# Mutating a minibinder against an Actinoplanes SAF domain-containing protein

The target was a SAF domain-containing protein from Actinoplanes.

Target sequence: MPSGTVGVPIRLADPTALSLVKPGNRVDLLRLDDKGATTPVAAAALVLTVTGASDPTTGGLLLALPPAEAERAVVTSDHGFAILIRPG

Starting binder: ESPKEIFKKKFKKLSKKQQKRARKIIKSLRKYARKNGIRQFLVSIWAEKNGEEPLDMFYFDDDEEELQ

Here is the predicted structure of the unmutated complex.
């Protein structure tokens, strides 16, 4: 785990996305509001683990985030998040 | 099946309200990607808690459309 980061679980109930993301990939996390605007929460976060690819109710990612990004990522959002999977 | 084809199928099943919201989200994400130098990316959007159906999608922003 990169120095100065914490592991943050992000639920991802999309089997197609779970099949495309691998440990070592980088993802950006953005919070959505009720009007479709996006606010960046994390940039190029390292994917530590991909879980539950065969069961969407348990599917998710474990991301390594600096504490400030982690703090924003654990704030609940009634409108959800978007995850951008960087190439690579 | 390409991520664009998957998105088109999911998008067509959305209500009109959800489609309008999805277009705004995608427009905002494209702007973010360009600002950060990301030419190709996949998107997954997690469902809202407020009673709207989940919107799980993939989208490519293909700035190199002629070089496929």
């Amino acid at each position: 785990m990169p120095s100065g980061t914490v592991g943050v679980p992000i639920r991802l109930a999309d089997p197609t996305a779970l099949s495309l993301v691998k440990p070592g990939n980088r993802v950006d996390l953005l919070r959505l509001d009720d009007k479709g605007a996006t606010t960046p929460v994390a940039a190029a976060a390292l994917v530590l683990t991909v879980t539950g690819a065969s069961d969407p109710t348990t599917g998710g990612l474990l991301l390594a985030l600096p504490p400030a990004e982690a703090e924003r990522a654990v704030v609940t959002s009634d409108h959800g998040f978007a995850i951008l999977i960087r190439p690579g | 099946e390409s991520p664009k084809e998957i998105f088109k199928k999911k998008f067509k099943k959305l209500s009109k309200k959800q489609q309008k919201r999805a277009r705004k989200i995608i427009k905002s994400l494209r702007k973010y990607a360009r600002k950060n130098g990301i030419r190709q990316f996949l998107v997954s959007i997690w469902a809202e808690k407020n009673g709207e159906e989940p919107l799980d999608m993939f989208y490519f922003d293909d700035d190199e459309e002629e070089l496929q």

All structures and binding changes below were computed, not measured, and may be mistaken.

## 1. Q40G/S44I/W46H

Binder loop residue Gln40 grazed target Pro87. In the binder's first strand, Ser44 hydrogen-bonded to target Asp14 and Trp46 lay against Arg11 and Ala13, while their backbones paired with target Ile83 and Phe81, respectively.

Computed binding went up, and this mutant became the incumbent. Gly40, Ile44 and His46 only brushed target Ile85, Phe81 and His79, respectively, so the contacts did not explain the gain.

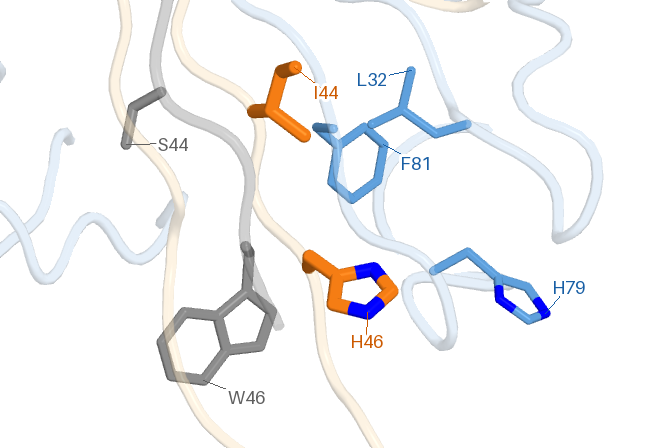
W46H and S44I near target Leu32, His79 and Phe81, with the old binder overlaid on the new pose (old side chains gray, new orange, target blue). Here and below, any dashes link polar atoms that lie close in one sampled model; the text follows the consensus of the predictions, so the two can differ.

## 2. I25G/S28L/F41M

In the binder's second helix, Ile25 rested on target Leu32 and Gly36, and Ser28 hydrogen-bonded to Thr38. Strand residue Phe41 skimmed target Leu84 and Ile85.

Computed binding went down. Leu28 met target Gly36 and Met41 met Leu84, but Gly25 had no lasting partner. Losing a hydrophobic contact and a hydrogen bond probably outweighed the new packing.

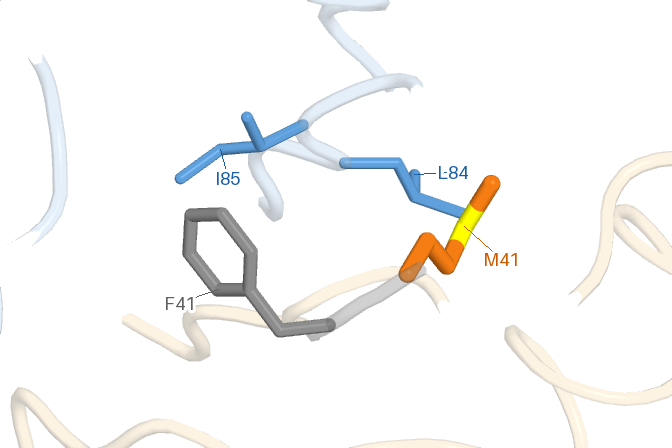
F41M near target Leu84 and Ile85, with the old binder overlaid on the new pose.

## 3. P3F/I38G/G40Q

Pro3, in the binder's first helix, contacted target Leu20. In the loop, Ile38 leaned on target Leu84 and Arg86, and Gly40 grazed Ile85.

The mutations sent computed binding down. Phe3 covered target Thr16 and Leu20, and Gln40 paired backbones with Ile85, but Gly38 lost contact. Removing the loop's hydrophobic anchor may have been the cost.

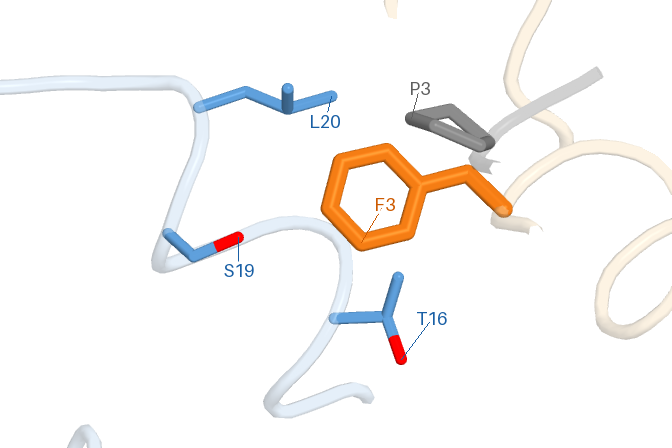
P3F beside target Thr16, Ser19 and Leu20.

## 4. R21Y/S28T/L29F

Along the binder's second helix, Arg21 hydrogen-bonded to the backbone of target Asp33 and His79, Ser28 bonded to Thr38, and Leu29 sat against Leu30, Thr38 and Ala82.

Computed binding fell. Tyr21 kept only the bond to target Asp33 and reached Gly36, Thr28 met Thr38 without a hydrogen bond, and Phe29 added Leu84. Extra bulk apparently did not replace the lost polar contacts.

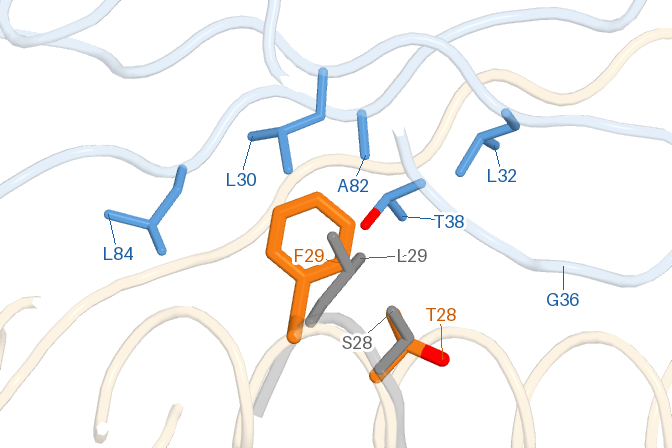
L29F and S28T among target Leu30, Thr38, Ala82 and Leu84.

## 5. S28T/A33E/I45E

Binder Ser28 bonded to target Thr38. Helix residue Ala33 lightly touched target Leu84, as strand residue Ile45 did Leu32 and Phe81.

This mutant's computed binding went down. Thr28 lost the hydrogen bond, Glu33 had no steady partner, and Glu45 grazed target Leu32, His79 and Phe81. Carboxylates beside hydrophobic surface were probably unfavorable, despite a new salt bridge from binder Lys49 to target Asp78.

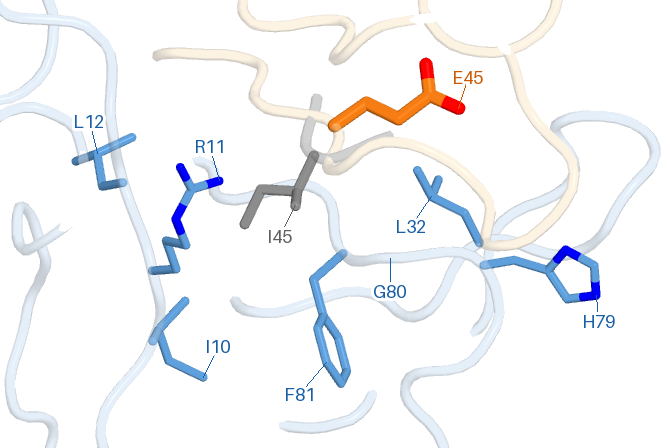
I45E near target Leu12, Leu32, His79 and Phe81.

## 6. S28N/L29V/H46S

Binder Ser28 and Leu29 shared target Thr38, with Leu29 also covering Leu30 and Ala82. Binder His46 brushed target His79.

Computed binding was about unchanged, and the first mutant remained the incumbent. Asn28 hydrogen-bonded to the backbone of target Gly36, Val29 shifted to Leu84, and Ser46 paired backbones with Phe81. Gains and losses may have cancelled.

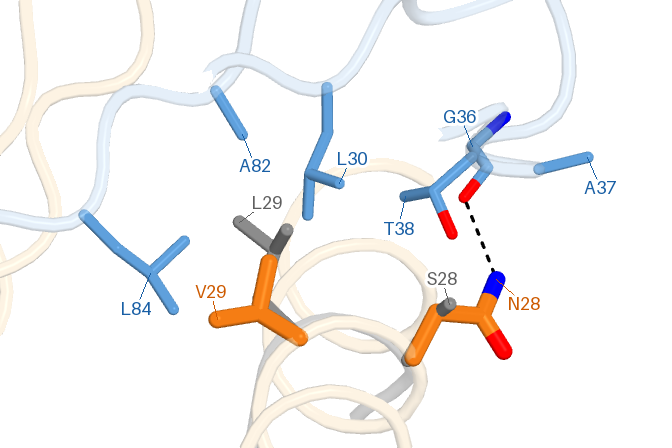
L29V and S28N near target Leu30, Gly36, Thr38 and Leu84.

## 7. A33L/L42F/L55R

Binder Ala33 grazed target Leu84, and first-strand Leu42 skimmed Ile83 and Leu84. Leu55, in the binder's second strand, had no regular target contact.

Computed binding dropped. Yet Phe42 settled against target Leu20 and Ile85 and paired backbones with Ile85, while Leu33 stayed marginal and Arg55 found no partner. These contacts did not account for the drop.

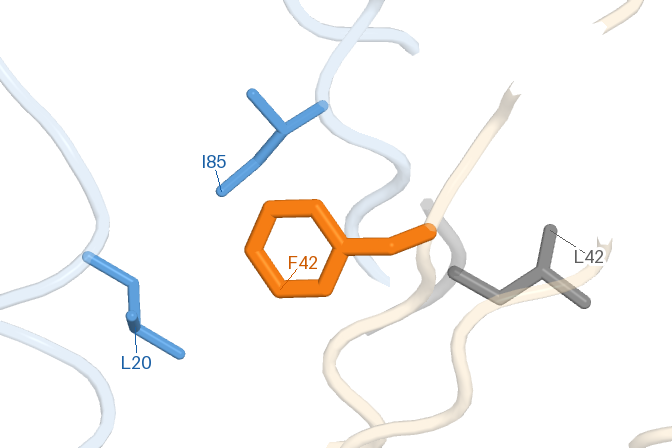
L42F beside target Leu20 and Ile85, with the old binder overlaid on the new pose.

## 8. R21I

Binder Arg21 reached from the second helix to hydrogen-bond with the backbone of target Asp33 and His79.

Computed binding held roughly level, and the mutation was not kept. Ile21 made no persistent contact, suggesting that those bonds were worth little, perhaps because water could replace them.

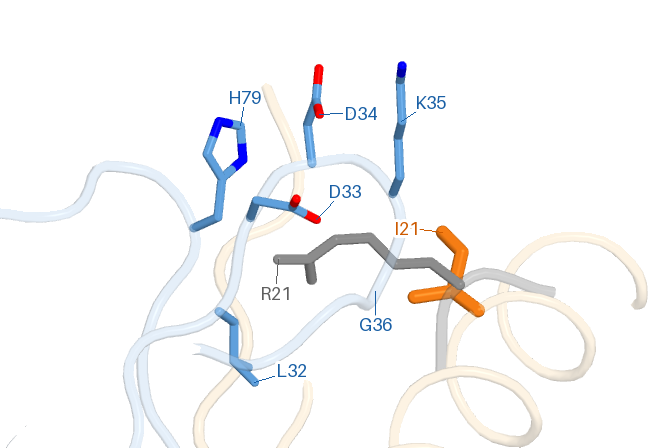
R21I near target Asp33, Asp34 and His79.

## 9. I38K

Binder loop residue Ile38 lay against target Leu84 and Arg86.

With lysine there, computed binding went down. Lys38 formed a salt bridge with target Asp28, but left Leu84 and brought its charge near Arg86. Repulsion and lost hydrophobic packing likely outweighed the ion pair.

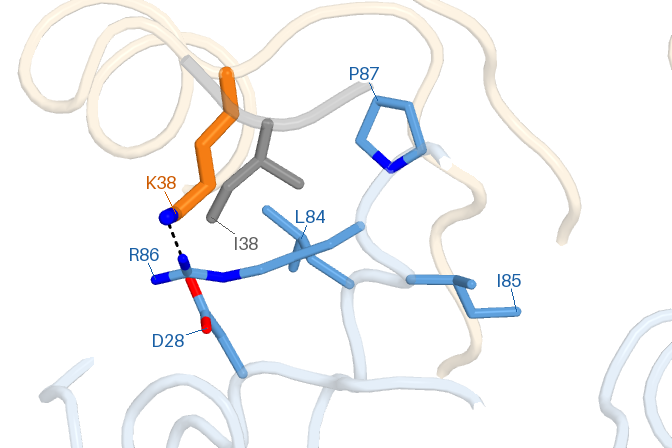
I38K among target Asp28, Leu84 and Arg86.

## 10. Y32L/G40Y/F41Y

Binder helix residue Tyr32 hydrogen-bonded to target Asp28 and spread across Leu30, Pro40 and Leu84. Binder Gly40 and Phe41 both grazed target Ile85, and Phe41 also Leu84.

Computed binding declined. Leu32 retained only target Leu30, both new tyrosines made glancing contacts, and binder Ser28 lost its bond to target Thr38. Removing the ring and hydroxyl of Tyr32 plausibly loosened the helix, though that mutation was not isolated.

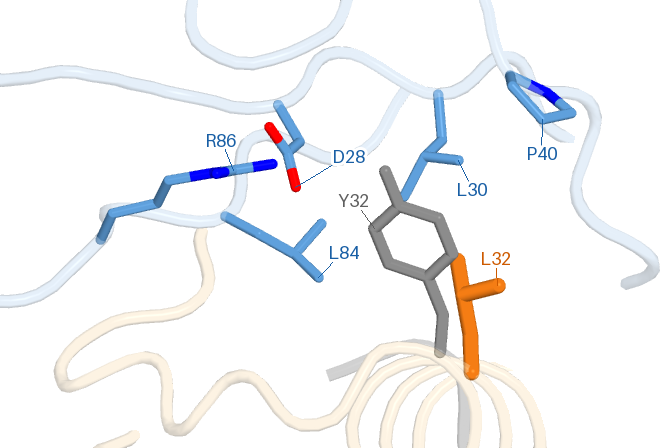
Y32L near target Asp28, Leu30, Pro40 and Leu84.

## 11. L29P

Binder Leu29 faced target Leu30, Thr38 and Ala82 from within the second helix.

Proline took computed binding down. It kept the same partners, but binder Ile25, a turn away, left target Leu32 and Gly36. Lacking a backbone amide hydrogen, proline probably distorted the helix.

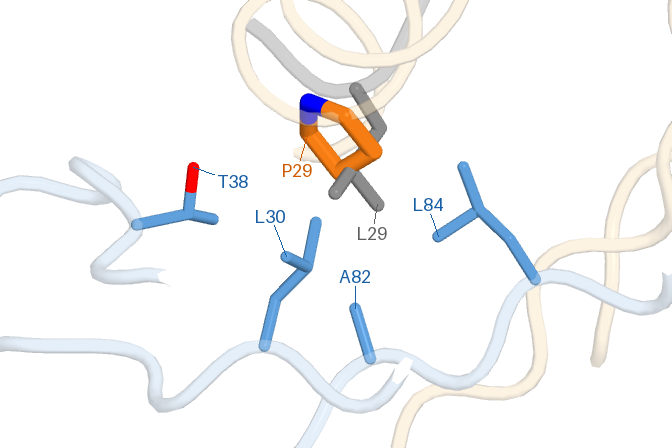
L29P beside target Leu30, Thr38, Ala82 and Leu84.

## 12. E48R

Glu48, in the loop after the binder's first strand, had no stable target contact.

Computed binding went up, and E48R joined Q40G/S44I/W46H in the incumbent. Arg48 lay against target His79, and their backbones hydrogen-bonded. This may have extended the strand pairing, and the charge reversal may have suited nearby target Asp78.

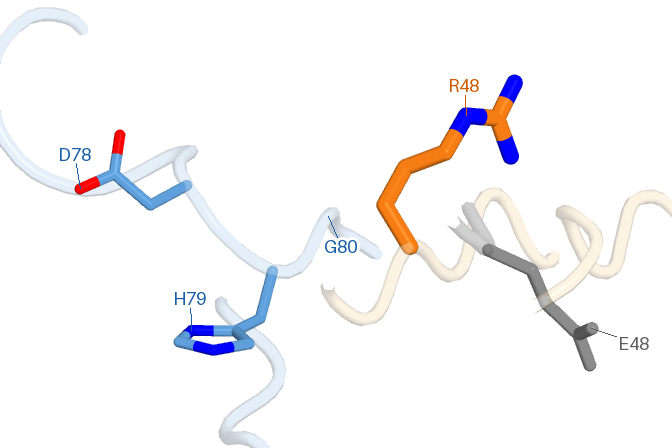
E48R near target Asp78, His79 and Gly80, with the old binder overlaid on the new pose.

## 13. G40F

In the new incumbent, binder Gly40 just reached target Pro87.

Computed binding went down. Phe40 only skimmed target Ile85 and Pro87, binder Val43 left target Ile83 and Leu84, and binder Ser28 lost its bond to the Thr38 backbone. The loop may have needed a conformation most accessible to glycine.

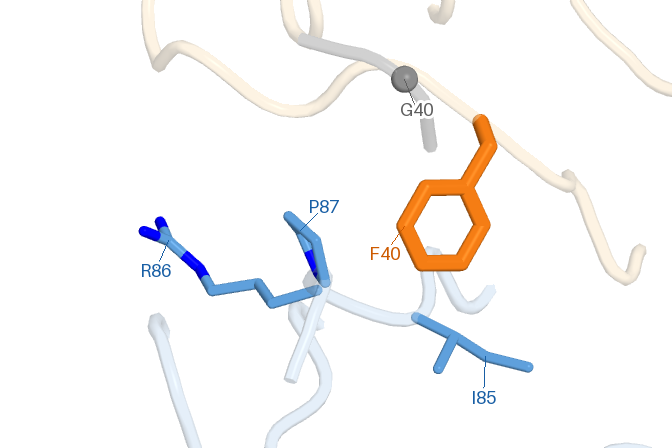
G40F beside target Ile85, Arg86 and Pro87.

## 14. G40M

Binder Gly40, with its faint contact to target Pro87, was changed to methionine.

Computed binding fell here too. Met40 grazed target Ile85, while binder Leu42 lost its backbone bond to that residue and Val43 left target Ile83. A flexible side chain thus also seemed to disturb the adjoining strand.

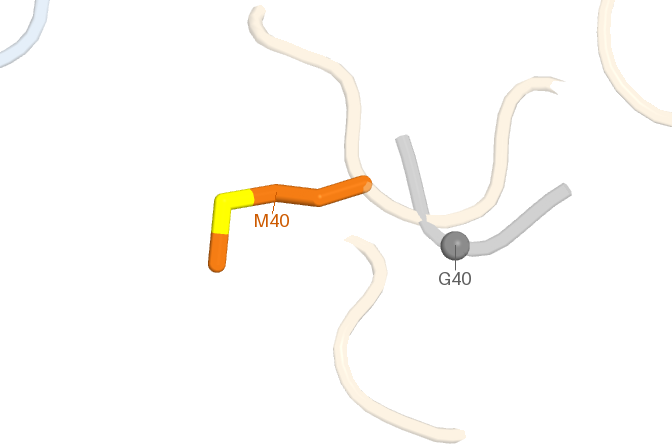
G40M, with no target residue close enough to draw.

## 15. K24R/L29S/N50E

In the binder's second helix, Lys24 brushed target Lys35 and Gly36, and Leu29 rested on Leu30, Thr38 and Ala82. Binder loop residue Asn50 had no steady partner.

Computed binding rose, and all three mutations entered the incumbent. Arg24 kept the same faint contacts, Ser29 touched the target only lightly, and Glu50 stayed unengaged. Binder Phe58 gained target Ala17, while Val43 lost its packing. The contacts offered no clear explanation.

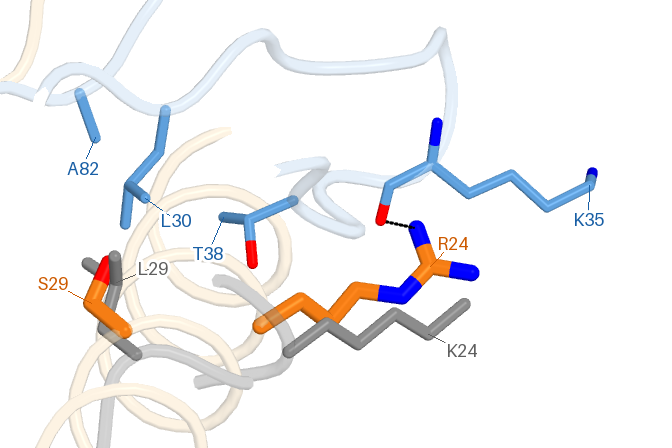
L29S and K24R near target Leu30, Lys35, Thr38 and Ala82.

## 16. F41Y/A47M/F58M

In the binder's strands, Phe41 sat on target Leu84, Ala47 grazed Leu32, His79 and Phe81, and Phe58 covered Thr16, Ala17 and Leu20.

Computed binding went down sharply. Tyr41 and Met58 kept their predecessors' partners, and Met47 brushed only target His79, so the contacts hardly explained the size of the loss. Met58 may have fitted the target helix less well than a flat ring, or Met47 may have crowded the strand.

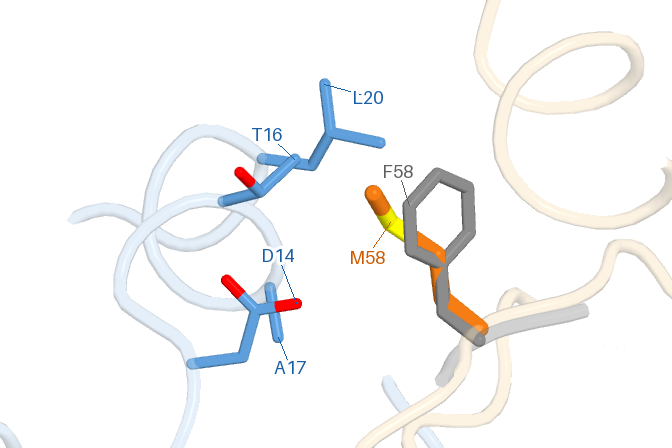
F58M beside target Asp14, Thr16, Ala17 and Leu20.

## What the predictions favored

The best design was mutant 15, carrying K24R/L29S/Q40G/S44I/W46H/E48R/N50E. Its computed binding was far above the starting binder's, and its interface was confidently modelled.

Final binder: ESPKEIFKKKFKKLSKKQQKRARRIIKSSRKYARKNGIRGFLVIIHARKEGEEPLDMFYFDDDEEELQ

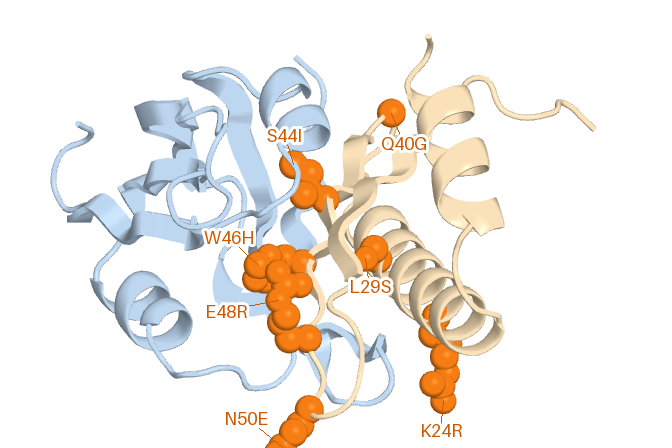
The final complex, target pale blue and binder pale orange, with side chains that differ from the start as orange spheres.

The predictions favored backbone pairing, with binder Leu42, Ile44, His46 and Arg48 bonded to target Ile85, Ile83, Phe81 and His79, respectively. Single mutations supported arginine over glutamate at binder position 48, and glycine over bulky residues at 40.

Hydrophobic side chains flanked this pairing. Binder Ile6, Leu42, Ile44 and Phe58 covered the target helix at Thr16, Ala17 and Leu20. Binder Ile25 met target Leu32, while binder Tyr32, Ile38 and Phe41 surrounded target Leu84. Binder Ser28 and Tyr32, both bearing hydroxyls, hydrogen-bonded to target Thr38 and Asp28. Most of these preferences rested on modelled contacts or combined mutations.

Binder position 21 tolerated losing its hydrogen bonds, and position 29 did not require a large side chain. The predictions disfavored proline at 29 and lysine at 38 and, less certainly, glutamates at 33 and 45 or removal of the aromatic rings at 32 and 58.